# Minibinder variants against a Faecalibacterium DUF3828 protein

Target, the DUF3828 domain-containing protein from Faecalibacterium: MEYPLCGLSDNLGILQYKIEDAPCFVPLTQNTPSCMEQNGHFYKLYQNTYQEFDDFVHSIFTDHFLLQDSLTQKFIDSDGCLAVCDDFDLEQIPYYTGYVSDLYPDDFCPQQYYLVDSSTSQVDFVMVAYYDSHETYDNHETYSYEAMEKVEYLVRMLKTESGWRIDEYHSPELG

Starting binder: PKKAREEQTEEFIKQMKEKIEKTKDPDQKEFYQRILMLFQFMFANGSISLELIEQIKEFMNIPSDN

Computed backbone of the complex, before any changes:
């Protein structure tokens, strides 16, 4: 699944809702497909500049967050233009989102968030995520936390000189 | 019960937006905006407990319903 950026998949509305001046990220569509290949991956070109994207994500996230290899490989600067890889597959853990609610009982919460620490300059939560394999998922008649792999991820906000930023965040769909 | 829980969470989002709108201090307003954005990421990817909602109400000085 994708990070919460416009024009790539379905998380656009959440970011646009919070950021008044958020850019609309628009793929280059005049010559379909407008793709390039780099390092064994295919990238879709965007009408947006890379600088526009870079300014936007630095308004939300810390440099520490944005320097992750997965992000630097997914969003690249192609001669001043934003280029985005949609076929980049980073994880092998079988994965199922808890927001497919018709498949889970009402009281099953495969991602659970808890506050673990706070200060004037830092707020930490933990996400407890439960994952099921394709084989286990297909054979389940009931869901139980004991049958799933439990993983914990840090969620962190830091106050920087430029304001509060997200420093740690893991999309549960990345595994 | 799931539909009721989702409606409570969406109502809480409206409460956060109202609090942000009324907040005059720019630094505090930005903090609340980032909390709301993070909460929306959490809600988009998982279920939200009442305990987390009450913790965020404390951060934002929103009165508890309890």

Every structure and outcome described here was predicted, and none rests on a binding measurement.

## Leu38→Ala/Gln40→Phe

The binder mutant Leu38→Ala/Gln40→Phe ranked far lower than the starting sequence, which remained the parent sequence. Leu38, on the binder's second helix, had nestled against the target's Phe125, Val155, Met157 and Ile166, whereas Gln40 only grazed target Lys18. The mutant had no reliable placement, possibly because alanine left that hydrophobic patch unfilled.

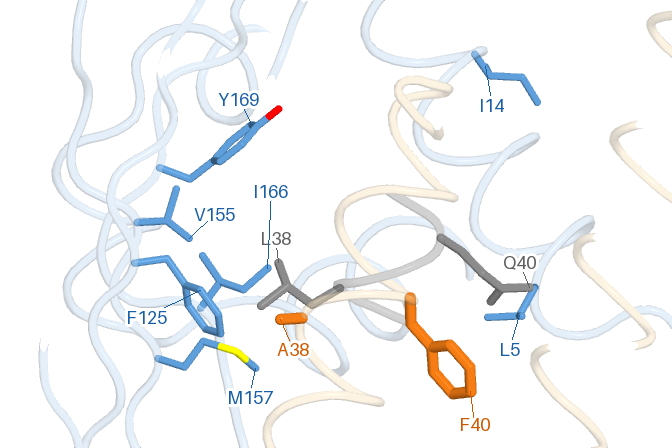
Leu38→Ala/Gln40→Phe, with old side chains in gray, new ones in orange and target residues, including Ile14, Phe125 and Met157, in blue. Dashes in these pictures mark polar contacts in a single prediction; some don't hold up in repeat predictions, and the text doesn't count them.

## Leu36→Trp/Met42→Val

Leu36→Trp/Met42→Val also ranked far lower. On the second helix, Leu36 had no lasting partner, but Met42 lay against the target's Tyr113 and Phe125. Short, branched valine may have failed to reach those rings, though no dependable complex emerged to show it.

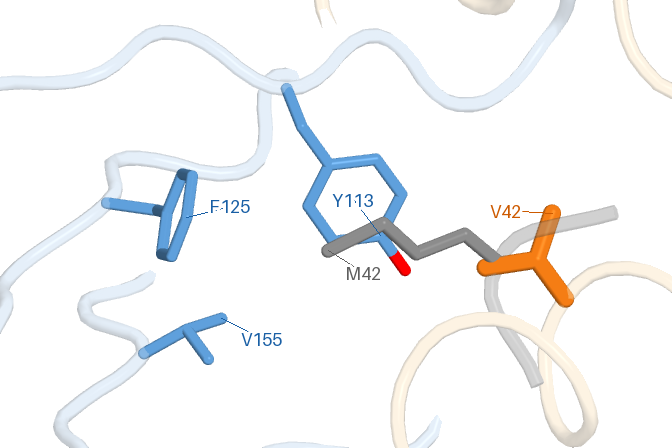
Met42→Val beside target Tyr113, Phe125 and Val155.

## Leu38→Thr/Asn45→Ser/Gly46→Leu

A far lower rank followed Leu38→Thr/Asn45→Ser/Gly46→Leu, and the binding mode became uncertain. Threonine offered the hydrophobic patch a smaller, more polar side chain. Serine shortened a residue that had hydrogen-bonded to target Tyr169, and leucine added bulk to the binder loop near target Gln111. Any of these could have contributed.

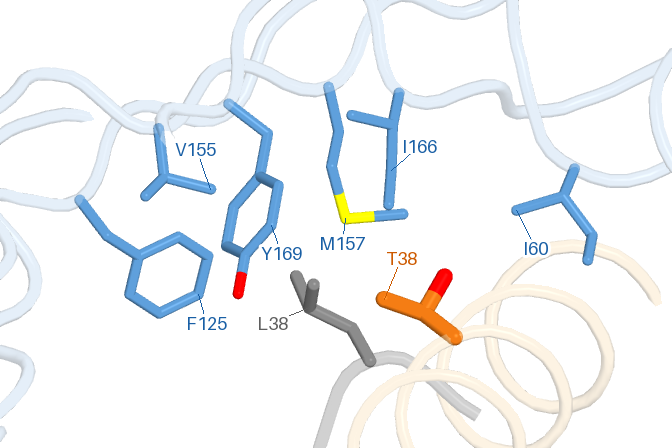
Leu38→Thr among target Phe125, Val155, Met157 and Ile166.

## Phe31→Tyr/Asn45→Gly

The Phe31→Tyr/Asn45→Gly mutant ranked lower. Phe31, early in the second helix, had rested on the target's Val123, Met157 and Trp164, where a hydroxyl might be costly to bury. Glycine removed the amide that had bonded to target Tyr169. The new contacts could not be assigned reliably.

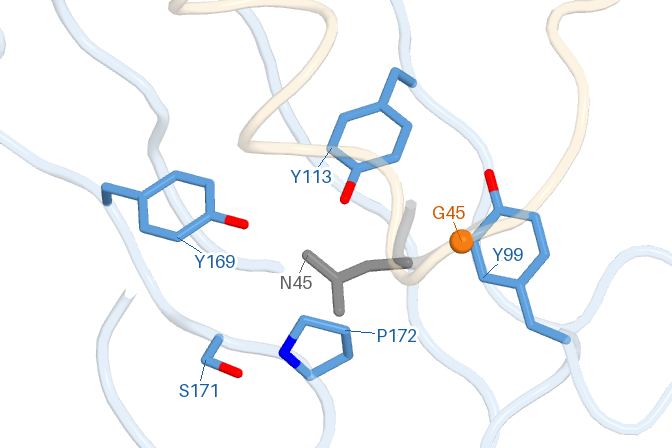
Asn45→Gly, overlaid on the parent sequence's pose, near target Tyr169 and Pro172.

## Tyr32→Arg/Leu38→Lys/Ala44→Ile

With Tyr32→Arg/Leu38→Lys/Ala44→Ile, the binder ranked far lower and had no clear position on the target. Tyr32 had made no consistent contact, and Ala44 merely brushed target Ile14. Directing lysine's charge into the hydrophobic patch was a plausible cause, although that edit was not tested alone.

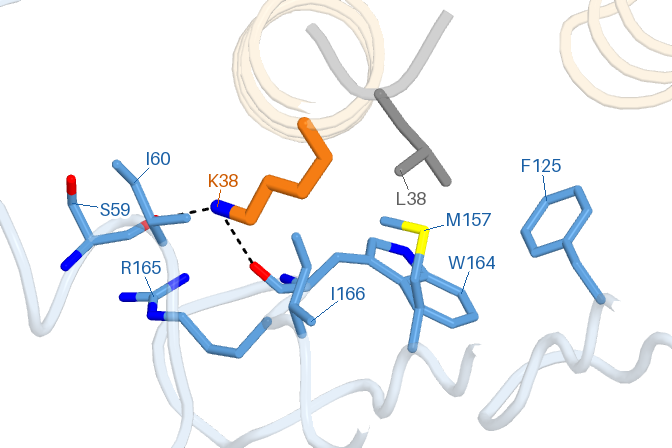
Leu38→Lys with target Phe125, Met157 and Ile166.

## Phe31→Leu/Arg34→Tyr

Phe31→Leu/Arg34→Tyr ranked about level with the parent sequence and was not kept. Of phenylalanine's target partners, Leu31 retained only Trp164. Arg34 had hydrogen-bonded to the backbone of target Ser59 and Trp164 while sitting near the like charge of target Arg165. Tyr34 kept the Ser59 bond and leaned on target Met157 and Ile166.

Elsewhere, binder Asp27 gained a salt bridge to target Lys159, and binder Arg5 lost its bond to the backbone of target Asp106. Gains and losses may have cancelled.

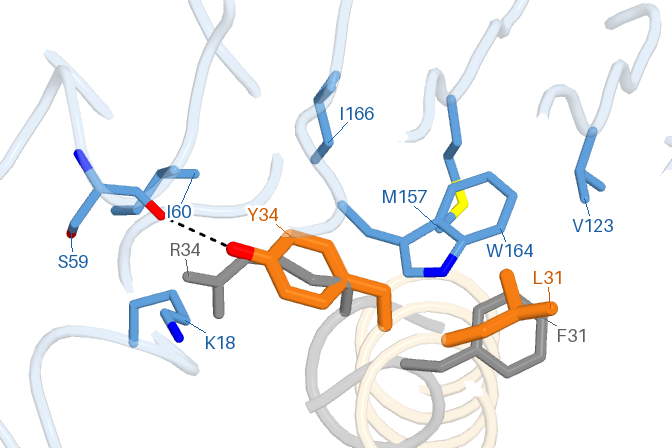
Phe31→Leu/Arg34→Tyr near target Ser59, Met157, Trp164 and Ile166.

## Lys17→Tyr/Met37→Leu/Asn45→Gly

Lys17→Tyr/Met37→Leu/Asn45→Gly ranked far lower, without a convincing bound arrangement. Lys17, on the first helix, had lacked a regular partner, while Met37 lay on target Ile60. Branched leucine may have fitted there less well, and glycine both removed the Asn45 side chain and could have loosened the end of the second helix.

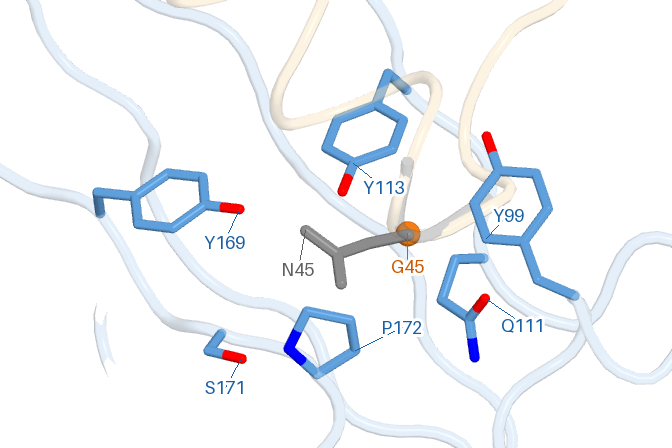
Asn45→Gly, superimposed on the parent sequence's pose, with target Tyr113, Tyr169 and Pro172.

## Asn45→Val/Gly46→Leu

The adjacent edits Asn45→Val/Gly46→Leu left the binder ranked far lower, with its placement unresolved. Valine's side chain could not reproduce asparagine's hydrogen bond to target Tyr169. Leucine may also have crowded the turn out of the helix, where glycine had lightly touched target Gln111.

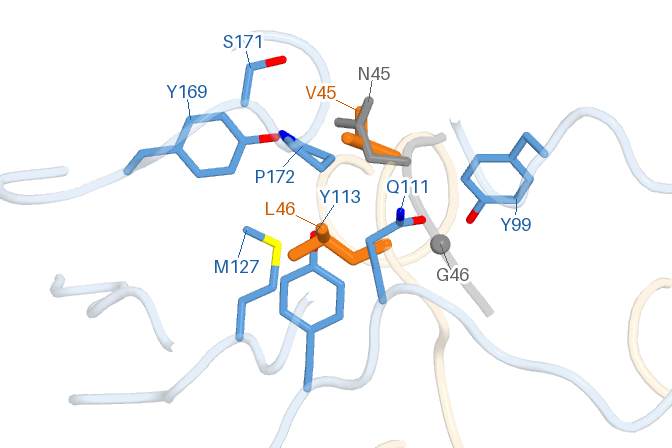
Asn45→Val/Gly46→Leu, laid onto the parent sequence's pose, beside target Gln111, Tyr113 and Tyr169.

## Lys2→Ser/Leu36→Gln/Asn45→Leu

Lys2→Ser/Leu36→Gln/Asn45→Leu ranked lower. Lys2 had met target Asp106, Leu36 had no fixed partner, and Asn45 had engaged target Tyr169 and Pro172. Leucine roughly matched asparagine's size, so lost polarity may have mattered, but the companion edits and an uncertain complex left this open.

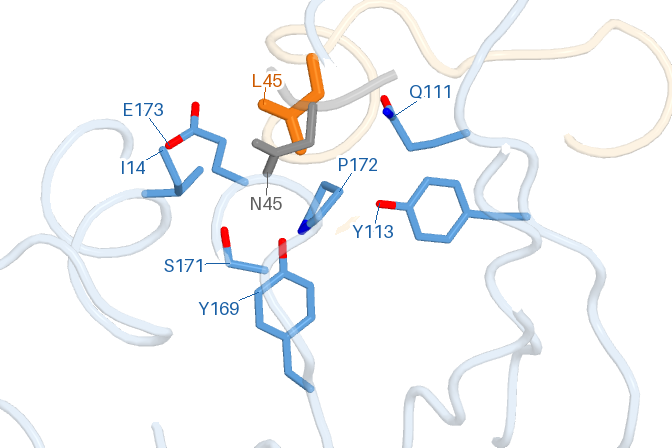
Asn45→Leu near target Tyr113, Tyr169 and Pro172.

## Glu30→Arg/Leu36→Phe

The mutant carrying Glu30→Arg/Leu36→Phe ranked far lower and could not be placed with confidence. Glu30 had touched target Gly163 and formed a salt bridge with target Arg165, so reversing its charge probably introduced repulsion. The contacts revealed nothing about the effect of Phe36.

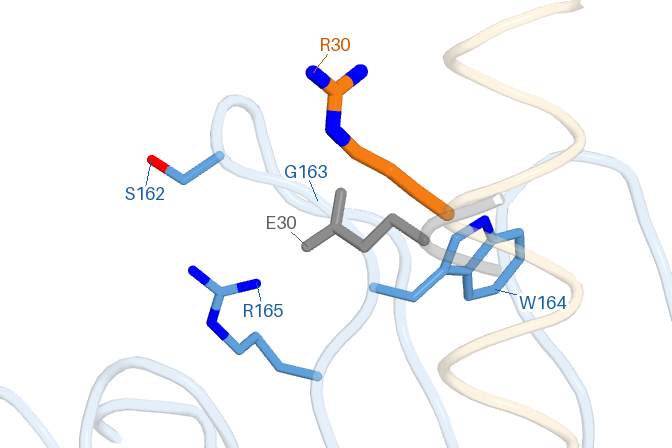
Glu30→Arg beside target Gly163, Trp164 and Arg165.

## Phe31→Tyr/Tyr32→Glu/Leu36→Asp

Phe31→Tyr/Tyr32→Glu/Leu36→Asp ranked far lower, yielding no trustworthy complex. Of the replaced residues, only Phe31 had consistently met the target, around Met157. Besides the hydroxyl added at that nonpolar contact, the new acids may have disturbed the binder's own fold, aspartate being a poor helix former.

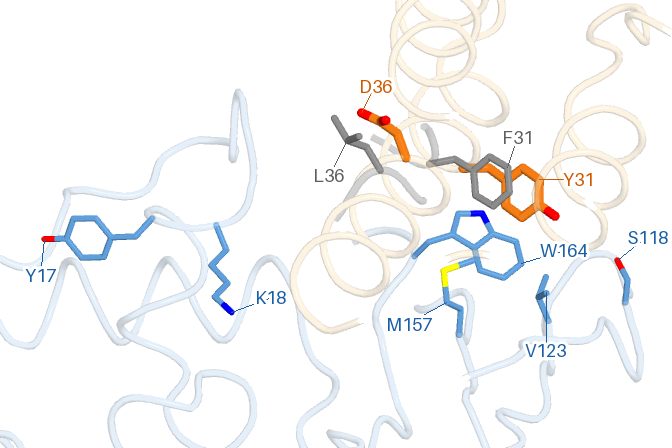
Phe31→Tyr/Leu36→Asp with target Lys18, Val123, Met157 and Trp164.

## Lys17→Trp/Phe31→Met/Gly46→Thr

The rank was lower for Lys17→Trp/Phe31→Met/Gly46→Thr, whose bound geometry was unclear. Lys17 had offered no steady contact to lose. Flexible methionine may have covered target Val123, Met157 and Trp164 less well than the ring did, and branched threonine may have strained the binder loop.

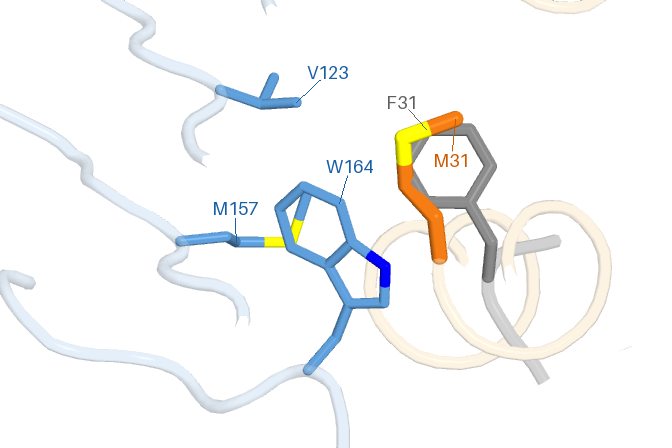
Phe31→Met against target Val123, Met157 and Trp164.

## Asp27→Glu/Phe59→Leu

Asp27→Glu/Phe59→Leu ranked far higher and became the parent sequence. Asp27 had no persistent partner, whereas the longer Glu27 lay along target Lys159 and formed a salt bridge with it. On the third helix, Phe59 had covered target Leu115, Ser118 and Val123, while Leu59 only skimmed the latter two.

Binder Arg34 also gained contact with target Met157, binder Asn45 bonded to target Tyr113, and binder Lys2 left target Asp106. Glutamate's reach was a likely benefit, but the smaller leucine might equally have let the helices settle.

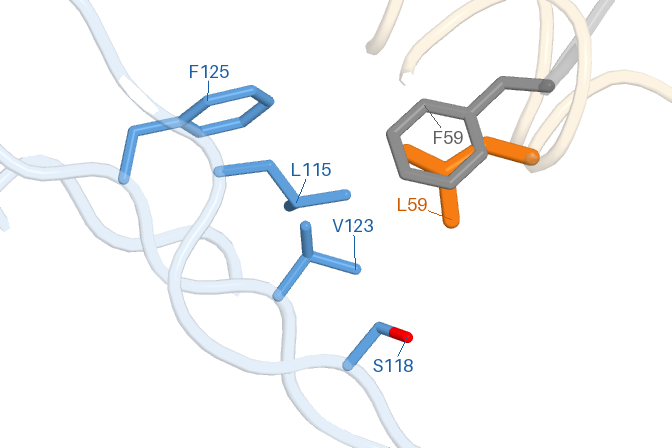
Phe59→Leu near target Leu115, Ser118 and Val123.

## Leu38→Ile/Phe41→Tyr

Against the new parent sequence, Leu38→Ile/Phe41→Tyr ranked lower. Ile38 kept the target's Val155 and Met157 but traded Phe125 and Tyr169 for Ile166. Tyr41 stayed on target Tyr169 while moving from target Leu15, Ile19 and Ile166 to Gly13, Ile14 and Ser171. Binder Asn45 lost its hydrogen bonds to target Tyr113 and Tyr169, suggesting that even conservative edits here could unseat neighboring contacts.

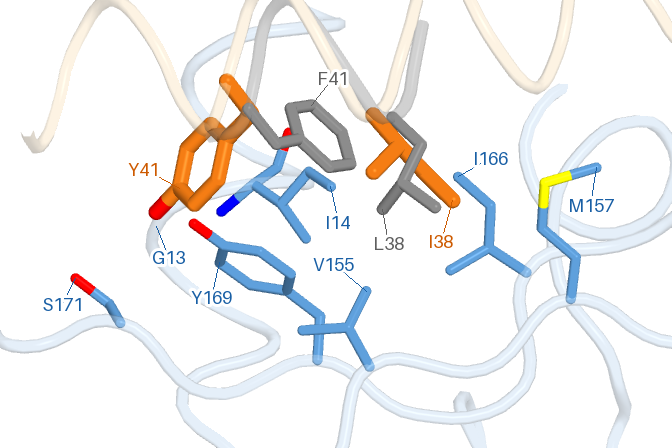
Leu38→Ile/Phe41→Tyr among target Ile14, Met157, Ile166 and Tyr169.

## Arg34→Gly/Phe43→Trp/Gly46→Ser

Arg34→Gly/Phe43→Trp/Gly46→Ser ranked higher, and all three edits were carried forward. Gly34 gave up arginine's bonds to the backbone of target Ser59 and Trp164 but removed the positive charge near target Arg165. Trp43 reached target Lys18, where phenylalanine had made no steady contact. Ser46 fitted against target Gln111, Tyr113 and Pro172 and hydrogen-bonded to that tyrosine.

The binder shifted: its Leu38 gained target Ile166, its Phe41 gained target Phe61, and its Gln40 bonded to the backbone of target Lys18. Binder Glu27 lost its packing against target Lys159, and binder Glu30 lost its backbone bond to target Trp164 and its salt bridge to target Arg165. Charge relief and the new contacts together presumably outweighed those losses.

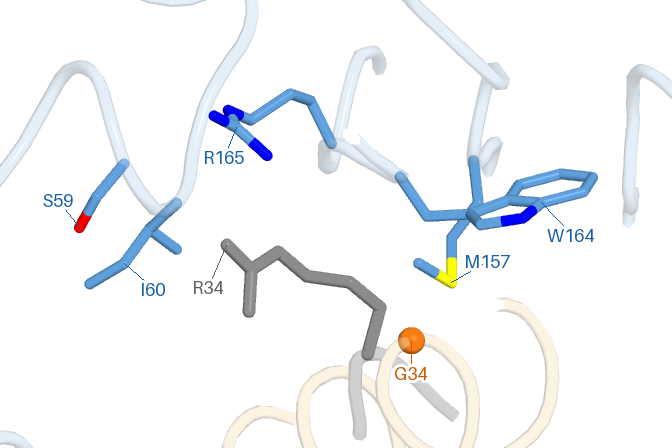
Arg34→Gly beside target Ser59, Trp164 and Arg165.

## Met37→Tyr/Asn45→Leu

Met37→Tyr/Asn45→Leu ranked lower than this updated parent sequence. Met37 had touched target Ile60 and Arg165; Tyr37 spread over target Ile19, Trp164, Arg165 and Ile166 and bonded to the backbone of target Ile60. Leu45 met target Asn11, Leu15 and Tyr169 but lacked the hydrogen bond that Asn45 now made to target Asn11. Binder Ser46 also lost target Pro172. The added contacts apparently could not compensate.

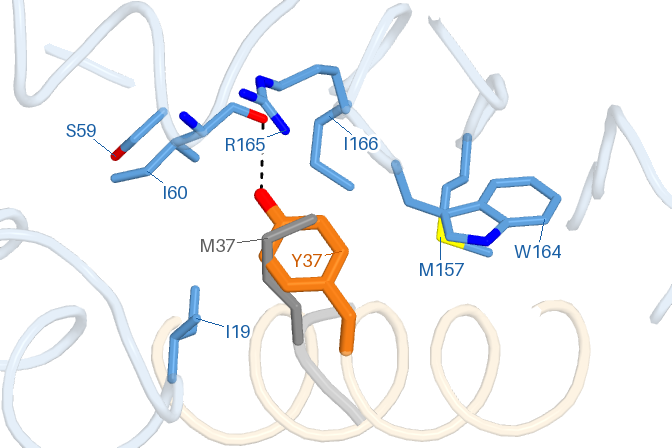
Met37→Tyr with target Ile19, Ile60, Trp164 and Arg165.

## Met37→Ile/Leu38→Val

A lower rank resulted from Met37→Ile/Leu38→Val. Ile37 made only glancing contact with target Ile60 and Ile166, although Val38 retained leucine's partners. Binder Asn45 regained a hydrogen bond to target Tyr169, but binder Ser46 lost its bond to target Tyr113 and its contact with target Pro172. Adjacent β-branched residues may have suited both the helix and the target surface less well.

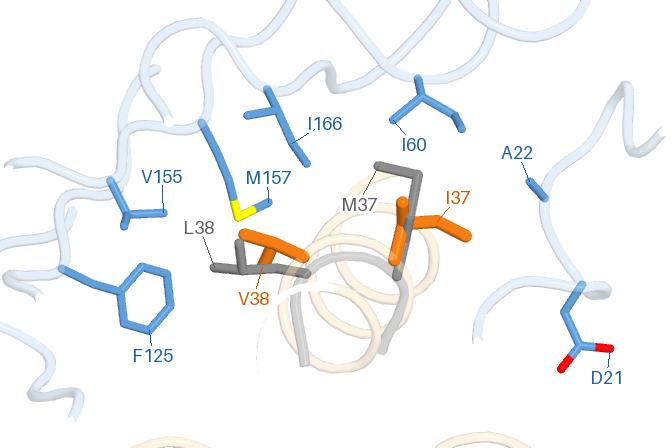
Met37→Ile/Leu38→Val near target Ile60, Phe125, Met157 and Ile166.

## Lys17→Arg/Leu38→Asn

The Lys17→Arg/Leu38→Asn mutant ranked lower. Arg17 preserved the salt bridge to target Glu20 that lysine made in this parent sequence. Asn38 kept target Met157 but lost target Phe125 and Ile166, making a polar amide on the hydrophobic patch the likelier cause. In the binder loop, Ser49 also let go of target Cys109 and Gln112.

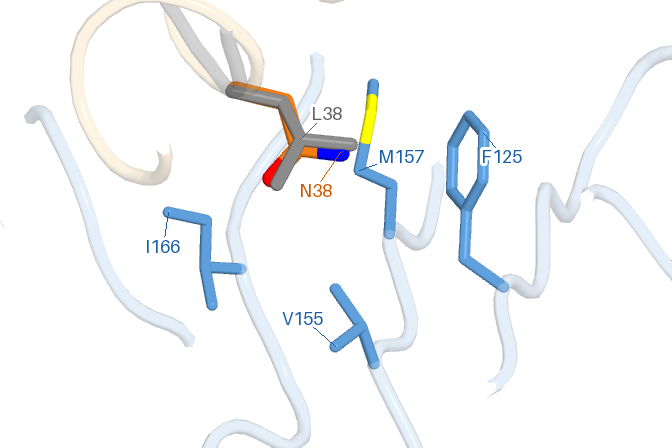
Leu38→Asn among target Phe125, Val155, Met157 and Ile166.

## Asp27→Glu/Arg34→Gly/Phe43→Trp/Gly46→Ser/Phe59→Leu

The best design overall carried these five edits, ranked far higher than the start and had a confidently predicted interface.

Its sequence: PKKAREEQTEEFIKQMKEKIEKTKDPEQKEFYQGILMLFQFMWANSSISLELIEQIKELMNIPSDN

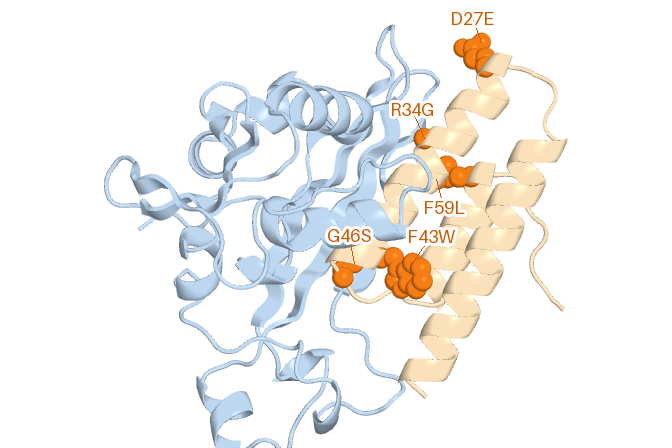
The whole final complex, with the target in pale blue, the binder in pale orange and side chains that differ from the start as orange spheres.

## What this target wants from a binder

The predictions favored a hydrophobic face on the binder's second helix: Leu38 on target Phe125, Met157 and Ile166; Phe41 on target Leu15, Phe61, Ile166 and Tyr169; Met42 on target Tyr113 and Phe125; Met37 on target Ile60; and Phe31 on target Val123 and Trp164. Around it they favored polar anchors, namely Glu27 for target Lys159, Asn45 for target Asn11 and a small Ser46 for target Tyr113. Trp43, Leu59 and an uncharged position 34 belonged to the preferred combinations, though no edit was tested alone.

Every mutant replacing binder Leu38 or Asn45 ranked lower, as did every one replacing Met37 or Leu36, the last for no reason evident in the contacts. With the same caution about combined edits, the predictions argued against tyrosine at binder position 31 or 41, a branched side chain at 46, and a positive charge facing the target's Arg165.